# Antibody mutations against a TF-B3 domain-containing protein

The target is a TF-B3 domain-containing protein from Cucurbitaceae: MAVIQNIIGECSPPFVKQLMKTDVTESQGRLALHKEFVTRNLIPMFNRGENLKNGISVTVYDSEGREYDMIFKFWTSKLYVLTKSWNKFYKSNNLTRPGEFISVWMFRHVVNRKLCFAIMRGDAEQR

The starting Fv, with heavy (HC) and light (LC) chains each numbered sequentially: VH: QVQLVQSGAEVKKPGSSVKVSCKASGGSFSYRWMHWVRQAPGQGLEYLGYILAVFGHANYNEKFKGRVTITADKSTSTAYMELSSLRSEDTAVYYCARGRGAFNDNGLYYWGQGTMVTVSS VL: DVVMTQSPLSLPVTLGQPASISCRSSQSVKNIDGVDGLYWFQQRPGQSPRRLIYKASNLDSGVPDRFSGSGSGTDFTLKISRVEAEDVGVYYCMQDLKFPYTFGQGTKLEIK

Backbone model:
């Protein structure tokens, strides 16, 4: 995590999500994000030209600082999702069991101004 | 549940610095915003900024930028607020506060007991 | 910064009667999805603030149901349906839509 400390600009509050089976099913290839988190905490951070219907190219960081290129979009008029490299992300981080908790942040990269996510296992305050 | 315990009252001279601590227990420290708020005697609440300890990321109210530094020590679950170049108008009770966490609530639900900082010659 | 203006600043109330506190913001605190980033806090004498209401109208756990929040956009109200002696203190609204978070000036509730 020290590797991203110096690149984090505006940062969302954390969101804790319990992984659904469909989040960790290889044929689905996406992480679903809760509507309230996206609309309340993420969309207000967007710059002009950043549009979920067209999709937003994002960099997602794991707990080891590894980078994954993903697309953040509103999918099929139904779900907010991270897709593209999500299968690689959850497998590389051993997040293969439904019901596990992850913590999610979105932030603005201070150098390249790209929207980014950090996604990590667990939060001790969850059931 | 979550408890926030702050350091004791301080008396400081103008021009000096103060560093207030806030030790968290009973919850996740690293993943949550820790907010700092102050209240001058007989006056309202004023927001200073926050820290997100997992990334070492702090953000400050522009009014205090340059004089306030917010840090955290993950190993002791303790956040710190340091205010430099103290003036008499910095006399206030300083609070740390945190969101609920377990319900994705990130706004000022848990509060420390407050730390009185008095700036006088 | 978003300026939060409360009225009245002093509110003497007879025990058992209703009380109403207004909070107005200098710009809308409603997000794109229609949710208001508006909060209410109570500070009893000598104590830290206690949150009562989040997102304009949602009562925190353990807060008596005689408290309610209403309003939208720029105009918000905290109501106490029947004031009790323990309600004495100062009440603050706060917005979290735009950084930095900002508070109203406070409304001191007293029993007359």
């Amino acid at each position: 995590m020290a590797v991203i400390q110096n690149i984090i600009g505006e940062c969302s509050p954390p969101f804790v999500k319990q992984l659904m089976k469909t989040d960790v099913t290889e044929s689905q290839g996406r992480l679903a994000l809760h509507k309230e988190f996206v609309t309340r905490n993420l969309i207000p951070m967007f710059n002009r030209g950043e549009n979920l219907k067209n999709g937003i190219s994002v960099t997602v960081y794991d707990s080891e600082g590894r980078e994954y290129d993903m697309i953040f979009k509103f999918w099929t008029s139904k779900l907010y999702v991270l897709t593209k490299s999500w299968n690689k992300f959850y497998k590389s981080n051993n997040l293969t069991r439904p019901g596990e908790f992850i913590s999610v942040w979105m932030f603005r990269h201070v150098v390249n101004r790209k929207l980014c996510f950090a996604i990590m296992r667990g939060d001790a305050e969850q059931r | 549940q979550v408890q926030l315990v702050q350091s004791g009252a301080e008396v400081k001279k103008p021009g000096s610095s103060v560093k207030v601590s806030c030790k968290a227990s009973g919850g996740s420290f690293s993943y949550r915003w820790m907010h700092w708020v102050r209240q001058a005697p007989g006056q309202g609440l004023e927001y200073l900024g926050y820290i997100l300890a997992v990334f070492g990321h702090a953000n400050y109210n522009e009014k205090f930028k340059g004089r306030v530094t917010i840090t955290a020590d993950k190993s002791t679950s303790t956040a710190y607020m340091e205010l430099s170049s103290l003036r008499s108008e910095d006399t206030a009770v300083y609070y740390c506060a945190r969101g609920r966490g377990a319900f994705n609530d990130n706004g000022l639900y848990y509060w420390g007991q407050g730390t009185m900082v008095t700036v006088s010659s | 910064d978003v300026v939060m203006t409360q009225s009245p600043l002093s509110l003497p109330v007879t025990l058992g009667q209703p009380a109403s506190i207004s909070c107005r913001s200098s710009q809308s605190v409603k997000n794109i999805d229609g949710v208001d980033g508006l909060y209410w806090f109570q500070q009893r004498p000598g104590q830290s603030p206690r949150r009562l209401i989040y997102k304009a109208s949602n009562l925190d756990s353990g807060v008596p149901d005689r408290f309610s929040g209403s309003g939208s956009g720029t105009d918000f109200t905290l109501k106490i349906s029947r004031v009790e002696a323990e309600d004495v203190g100062v009440y603050y609204c706060m917005q979290d839509l735009k950084f930095p978070y900002t508070f109203g000036q406070g409304t001191k509730l007293e029993i007359k």

Every structure and outcome here is a computational prediction, not an experimental measurement.

## HC lysine in place of Ser28, isoleucine in place of Phe55, aspartate in place of Gly56

How does this candidate, altered in CDR-H1 and CDR-H2, compare with the start, our first incumbent?

Result: It is computed to be strongly unfavorable, with no reliable pose. HC Phe55 normally fills a hydrophobic patch including target Ile8, Trp105 and Met120. Isoleucine may underfill it, though the added charges could also matter.

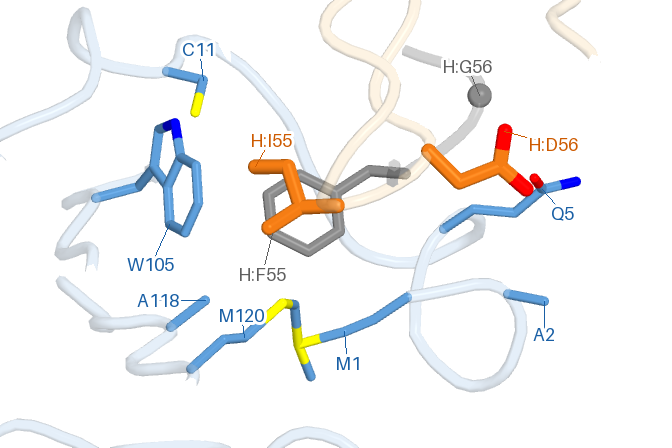
HC Ile55 and Asp56 near target Gln5, Trp105 and Met120, with old side chains gray, new ones orange and target residues blue. Here and below, any dashes link polar atoms that lie close in one sampled model; only those that persist from model to model count as bonds in the text.

## HC phenylalanine in place of Tyr31, histidine in place of Arg32, glutamate in place of Gly56

What follows from shifting polar groups in these same loops?

Result: The shift is computed to be strongly unfavorable, and its geometry is uncertain. In the incumbent, HC Tyr31 hydrogen-bonds to the target Arg121 backbone and HC Arg32 pairs with target Asp123. Phenylalanine lacks the hydroxyl, and histidine is mostly uncharged.

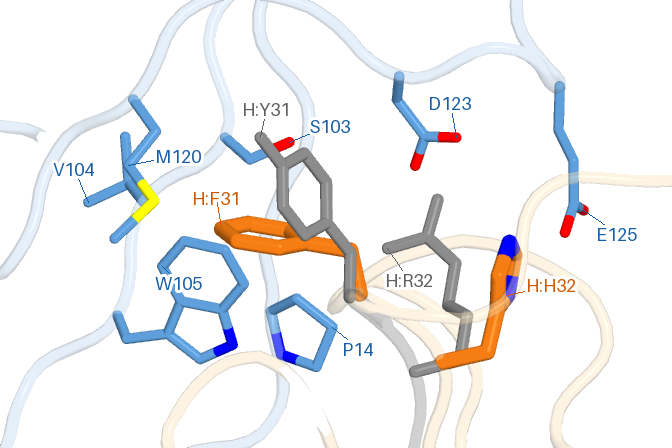
HC Phe31 and His32, overlaid on the incumbent's pose, near target Trp105 and Asp123.

## HC serine in place of Trp33, LC tyrosine in place of Asp96

What if CDR-H1 loses an aromatic and CDR-L3 gains one?

Result: The exchange is computed to be strongly unfavorable. No dependable pose emerges, but it removes both the ring against target Ser12 and Pro13 and the charge paired with target Arg40.

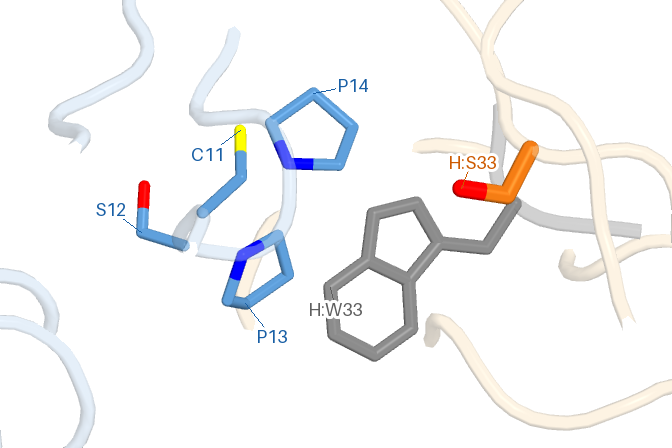
HC Ser33 beside target Ser12 and Pro13.

## HC tyrosine in place of Trp33, arginine in place of Val54, tryptophan in place of His57

How does a smaller CDR-H1 ring fare alongside a bulkier CDR-H2?

Result: This candidate is computed to be strongly unfavorable and cannot be placed confidently. HC Val54 ordinarily meets target Trp105 and Met120, a nonpolar surface that may resist arginine.

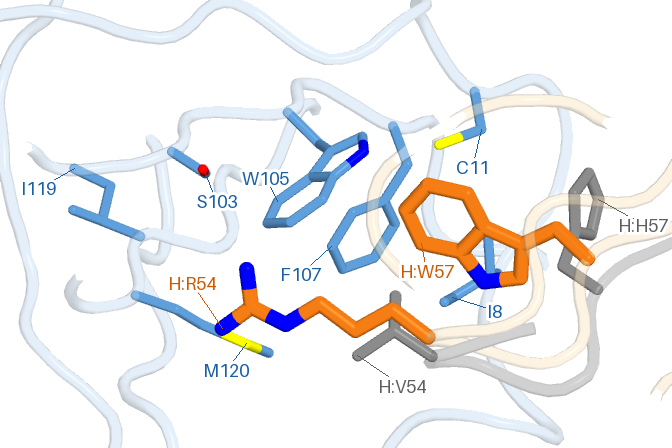
HC Trp57 and Arg54, overlaid on the incumbent's pose, near target Ile8 and Trp105.

## HC leucine in place of Phe55

What does an aliphatic side chain do here on its own?

Result: Leucine is computed to be unfavorable, with its contacts unresolved. Since it remains hydrophobic, the patch around target Trp105 and Met120 probably prefers phenylalanine's size and flat shape.

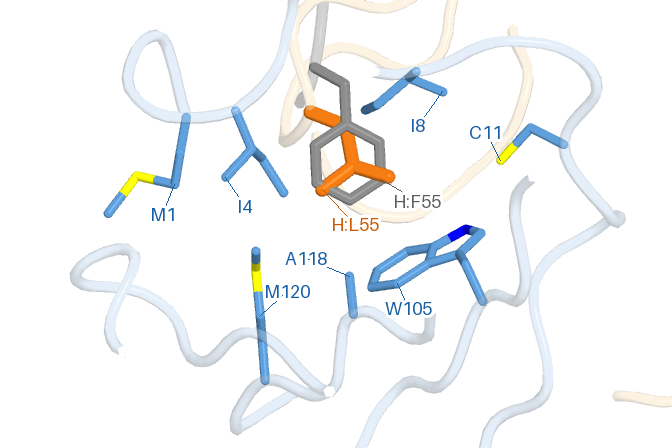
HC Leu55 among target Ile8, Trp105 and Met120.

## HC lysine in place of Tyr31, tyrosine in place of Trp33, glutamate in place of Ala102

Suppose CDR-H1 and CDR-H3 acquire charges while a ring shrinks?

Result: The set is computed to be strongly unfavorable, without a trustworthy pose. Lysine may poorly replace HC Tyr31's broad contact with target Trp105 and Met120, but its effect is not isolated.

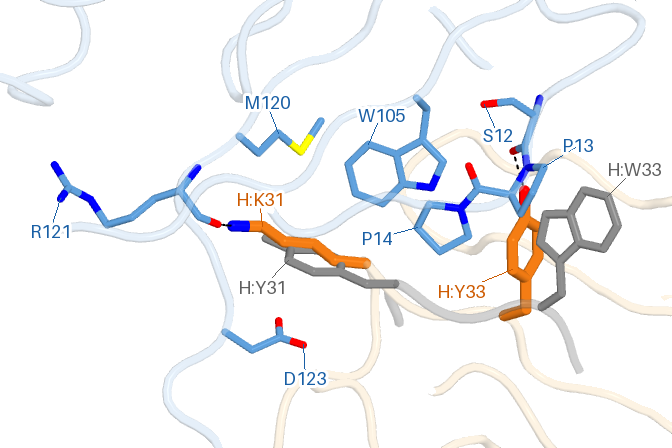
HC Lys31 and Tyr33 near target Pro13 and Trp105.

## HC asparagine in place of Trp33 and tyrosine in place of Phe55, LC tyrosine in place of Lys55

What comes of redistributing aromatics across both chains?

Result: This is computed to be strongly unfavorable, and the placement is doubtful. Possible costs include lost packing on target Pro13, a hydroxyl in the hydrophobic patch, and removal of LC Lys55's salt bridge to target Glu36.

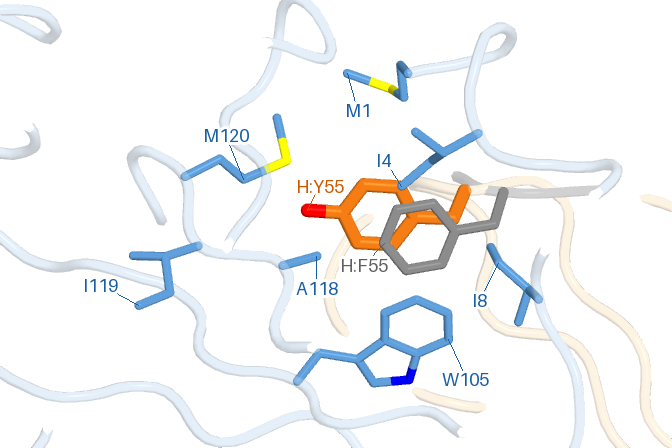
HC Tyr55 near target Ile8, Trp105 and Met120.

## HC tyrosine in place of Arg32, threonine in place of Leu52, glutamine in place of Arg100

How do the HC loops respond to less positive charge?

Result: The candidate is computed to be strongly unfavorable, with no settled pose. Tyrosine cannot form the salt bridge to target Asp123, and threonine offers target Trp105 less nonpolar surface than leucine.

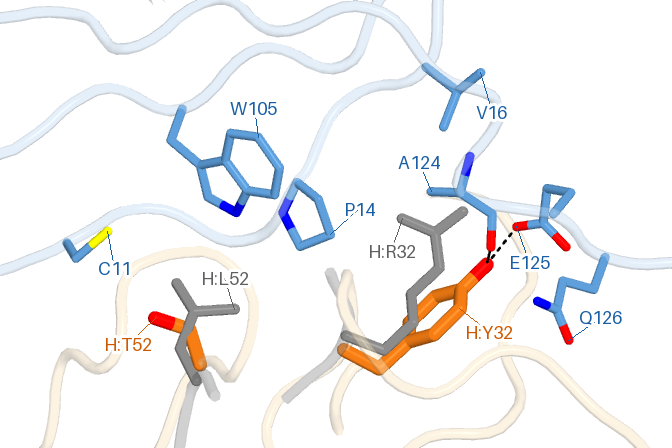
HC Tyr32 and Thr52 near target Pro14 and Trp105.

## LC threonine in place of Asn31

Does this CDR-L1 position, which only grazes target Thr39 and Arg40, matter?

Result: Threonine is computed to be favorable and enters the incumbent. It packs against target Arg40, perhaps through its methyl group. The gain comes despite lost hydrogen bonds from HC His57 to target Gly9 and from LC Asp33 to target Thr39.

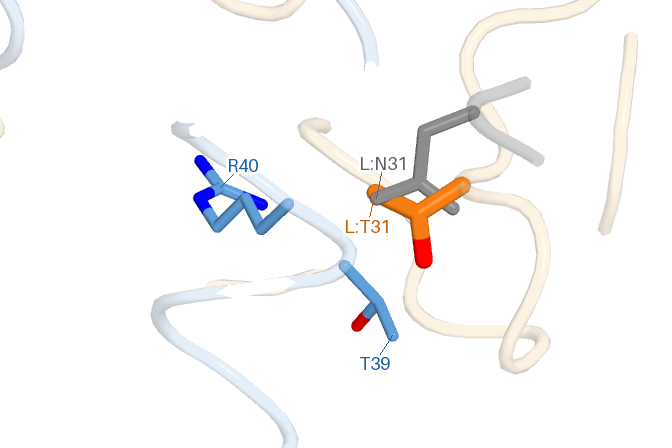
LC Thr31 beside target Thr39 and Arg40.

## HC valine in place of Arg32, serine in place of Ala102, histidine in place of Asn106

How does the new incumbent take these CDR-H1 and CDR-H3 mutations?

Result: They are computed to be strongly unfavorable, leaving the pose undetermined. Valine cannot pair with target Asp123, and histidine may crowd target Pro13, where HC Asn106 rests.

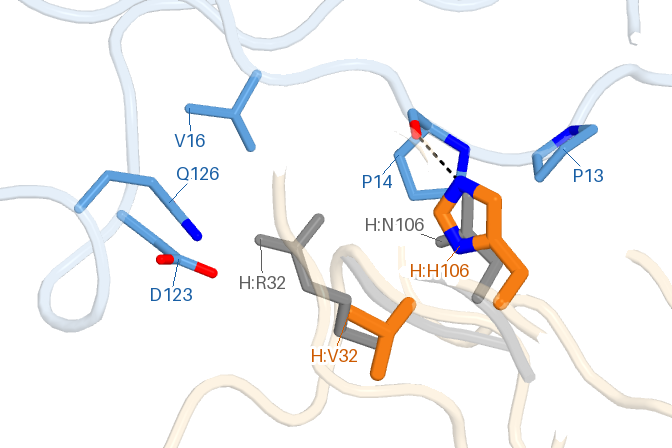
HC His106 and Val32 near target Pro13 and Asp123.

## HC tyrosine in place of Gly101, tryptophan in place of Asn104

What do large rings do in CDR-H3?

Result: The pair is computed to be unfavorable. Tyrosine trades a backbone hydrogen bond to target Glu125 for packing. Tryptophan gives up asparagine's contact with target Phe15 and hydrogen bond to the target Val16 backbone, only brushing target Glu36 and Arg40.

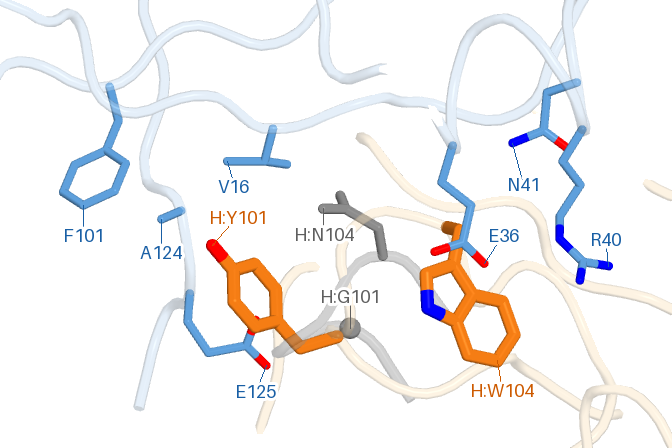
HC Trp104 and Tyr101 near target Val16, Arg40 and Glu125, with the incumbent overlaid on the new pose.

## HC phenylalanine in place of Trp33, leucine in place of Phe103, proline in place of Asn106

What about smaller hydrophobes and a stiffer CDR-H3?

Result: The combination is computed to be strongly unfavorable. HC Phe33 still meets target Ser12 and Pro13, while HC position 106 switches from target Pro13 to Arg40. These contacts hardly explain so large a drop.

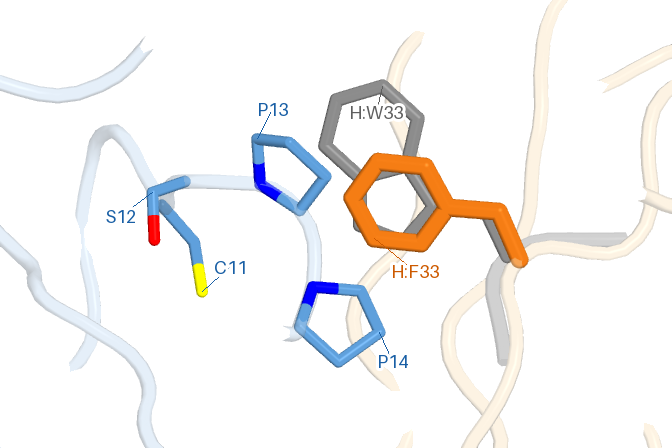
HC Phe33 beside target Ser12 and Pro13.

## HC tyrosine in place of Arg32, LC asparagine in place of Asp33

What if CDR-H1 and CDR-L1 each shed a charge?

Result: Doing so is computed to be strongly unfavorable. The new arrangement is unclear, but neutral side chains cannot keep the incumbent's salt bridges to target Asp123 and Lys35.

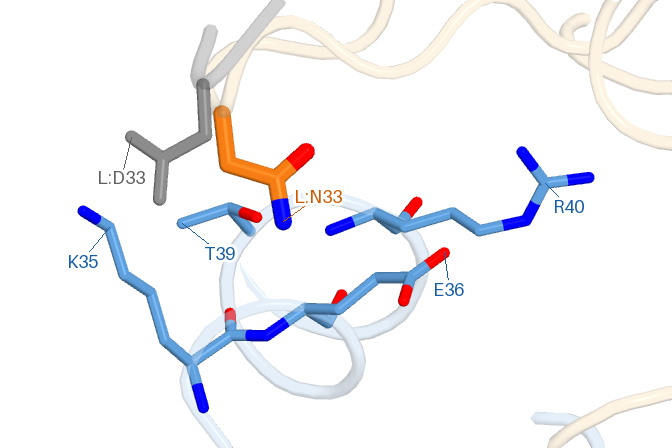
LC Asn33, overlaid on the incumbent's pose, near target Lys35 and Thr39.

## HC valine in place of His57, LC isoleucine in place of Val35 and tyrosine in place of Gly37

How does a fuller CDR-L1 fare with a trimmed CDR-H2?

Result: This candidate is computed to be favorable and becomes the incumbent. HC Val57 keeps the contact with target Ile8. Both LC positions, previously marginal, now press against target Glu36. LC Tyr37 also hydrogen-bonds to it and lies against target Arg40, although LC Tyr39 loses its bond to that arginine. Better coverage of this helix plausibly explains the shared gain.

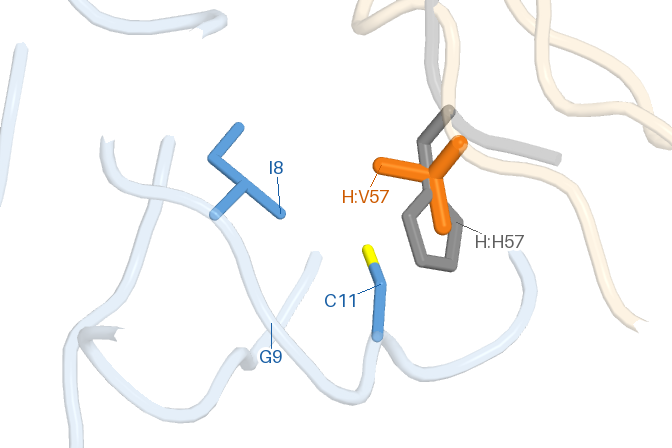
HC Val57 near target Ile8, Gly9 and Cys11.

## HC valine in place of Gly101, glutamate in place of Ala102

What happens when these small CDR-H3 residues grow?

Result: Together they are computed to be favorable, and both are kept. Where glycine made only glancing contact, valine packs against target Val16 and Glu125. Glutamate finds no steady partner, so valine may contribute more, though neither is tested alone.

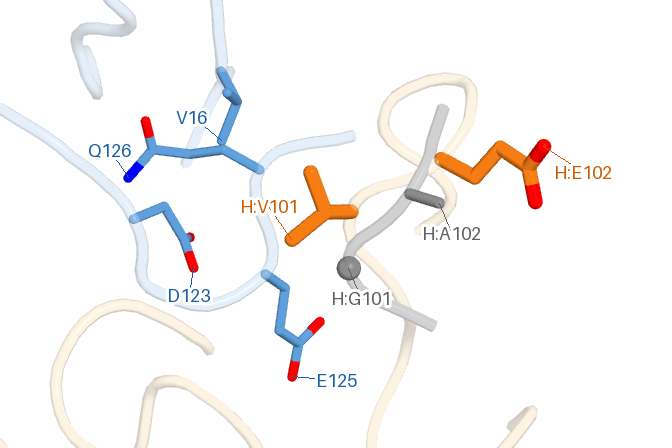
HC Val101 and Glu102 near target Val16, Glu125 and Gln126.

## HC threonine in place of Leu52 and aspartate in place of Asn104, LC aspartate in place of Lys55

How does a more acidic candidate compare?

Result: It is computed to be strongly unfavorable and lacks a convincing pose. LC Asp55 may repel target Glu36, lysine's former partner, while HC Asp104 lacks the amide that likely bonds to the target Val16 backbone.

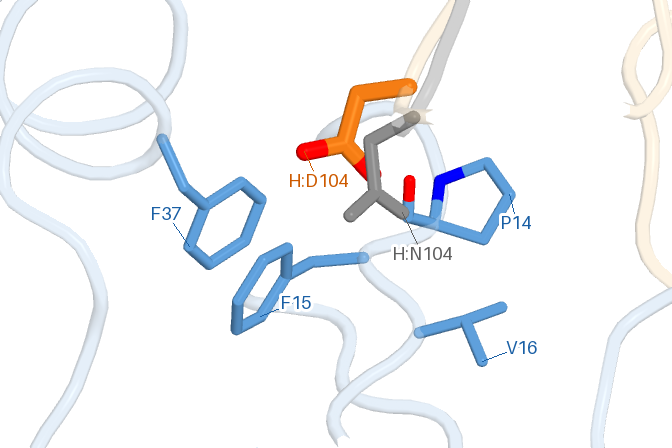
HC Asp104 near target Phe15 and Val16.

## HC serine in place of Tyr31

What does a hydroxyl without the ring do in CDR-H1?

Result: Serine is computed to be unfavorable. It touches target Trp105 and hydrogen-bonds to target Asp123, but loses packing on target Ser103 and Met120 and the bond to target Arg121. Tyrosine's reach appears to matter.

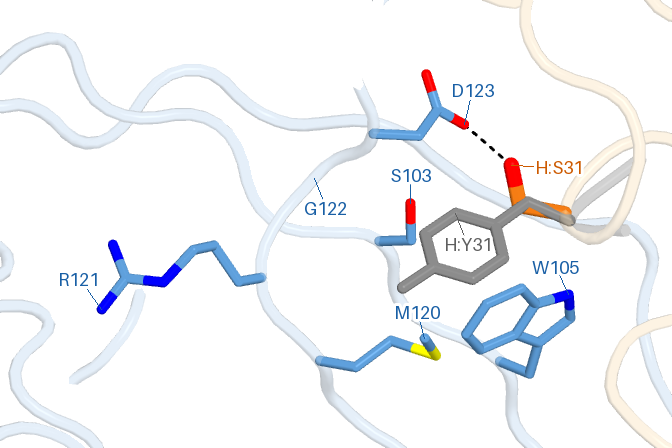
HC Ser31 near target Trp105, Met120 and Asp123.

## The final design and what this target wants

The best design carries HC Val57, Val101 and Glu102 with LC Thr31, Ile35 and Tyr37. Relative to the start it is computed to be strongly favorable, and its interface is confidently modelled.

Its sequence: VH: QVQLVQSGAEVKKPGSSVKVSCKASGGSFSYRWMHWVRQAPGQGLEYLGYILAVFGVANYNEKFKGRVTITADKSTSTAYMELSSLRSEDTAVYYCARGRVEFNDNGLYYWGQGTMVTVSS VL: DVVMTQSPLSLPVTLGQPASISCRSSQSVKTIDGIDYLYWFQQRPGQSPRRLIYKASNLDSGVPDRFSGSGSGTDFTLKISRVEAEDVGVYYCMQDLKFPYTFGQGTKLEIK

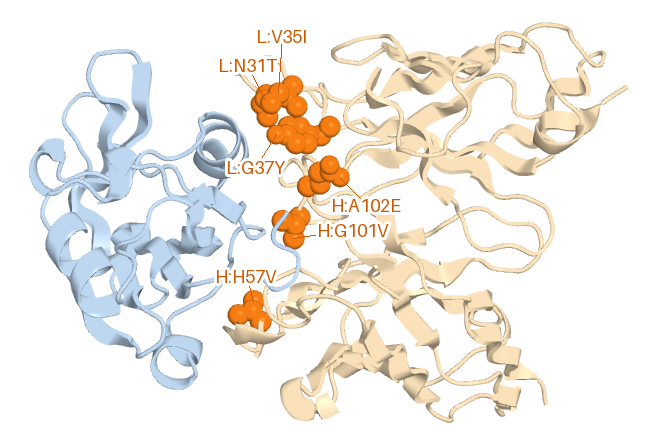
The final complex, with the target pale blue, the binder pale orange and mutated side chains as orange spheres.

The predictions favor HC Tyr31 and Phe55 against target Trp105 and Met120, and single mutations support both aromatics. Evidence from combined mutations suggests keeping nonpolar HC Val54 beside them, bulky HC Trp33 on target Pro13, and the neutral amide of HC Asn104 at the target Val16 backbone, with compact HC Val101 nearby. Every candidate replacing HC Arg32 fares poorly, though its salt bridge is absent from the final model.

Along the target helix bearing Glu36 and Arg40, the predictions favor complementary charges at LC Lys55 and Asp96, plus packing from LC Thr31, Ile35 and Tyr37. Overall, they favor filling out lightly touching positions, and disfavor shrinking the central aromatics, adding charge at the hydrophobic patch or removing charge partners.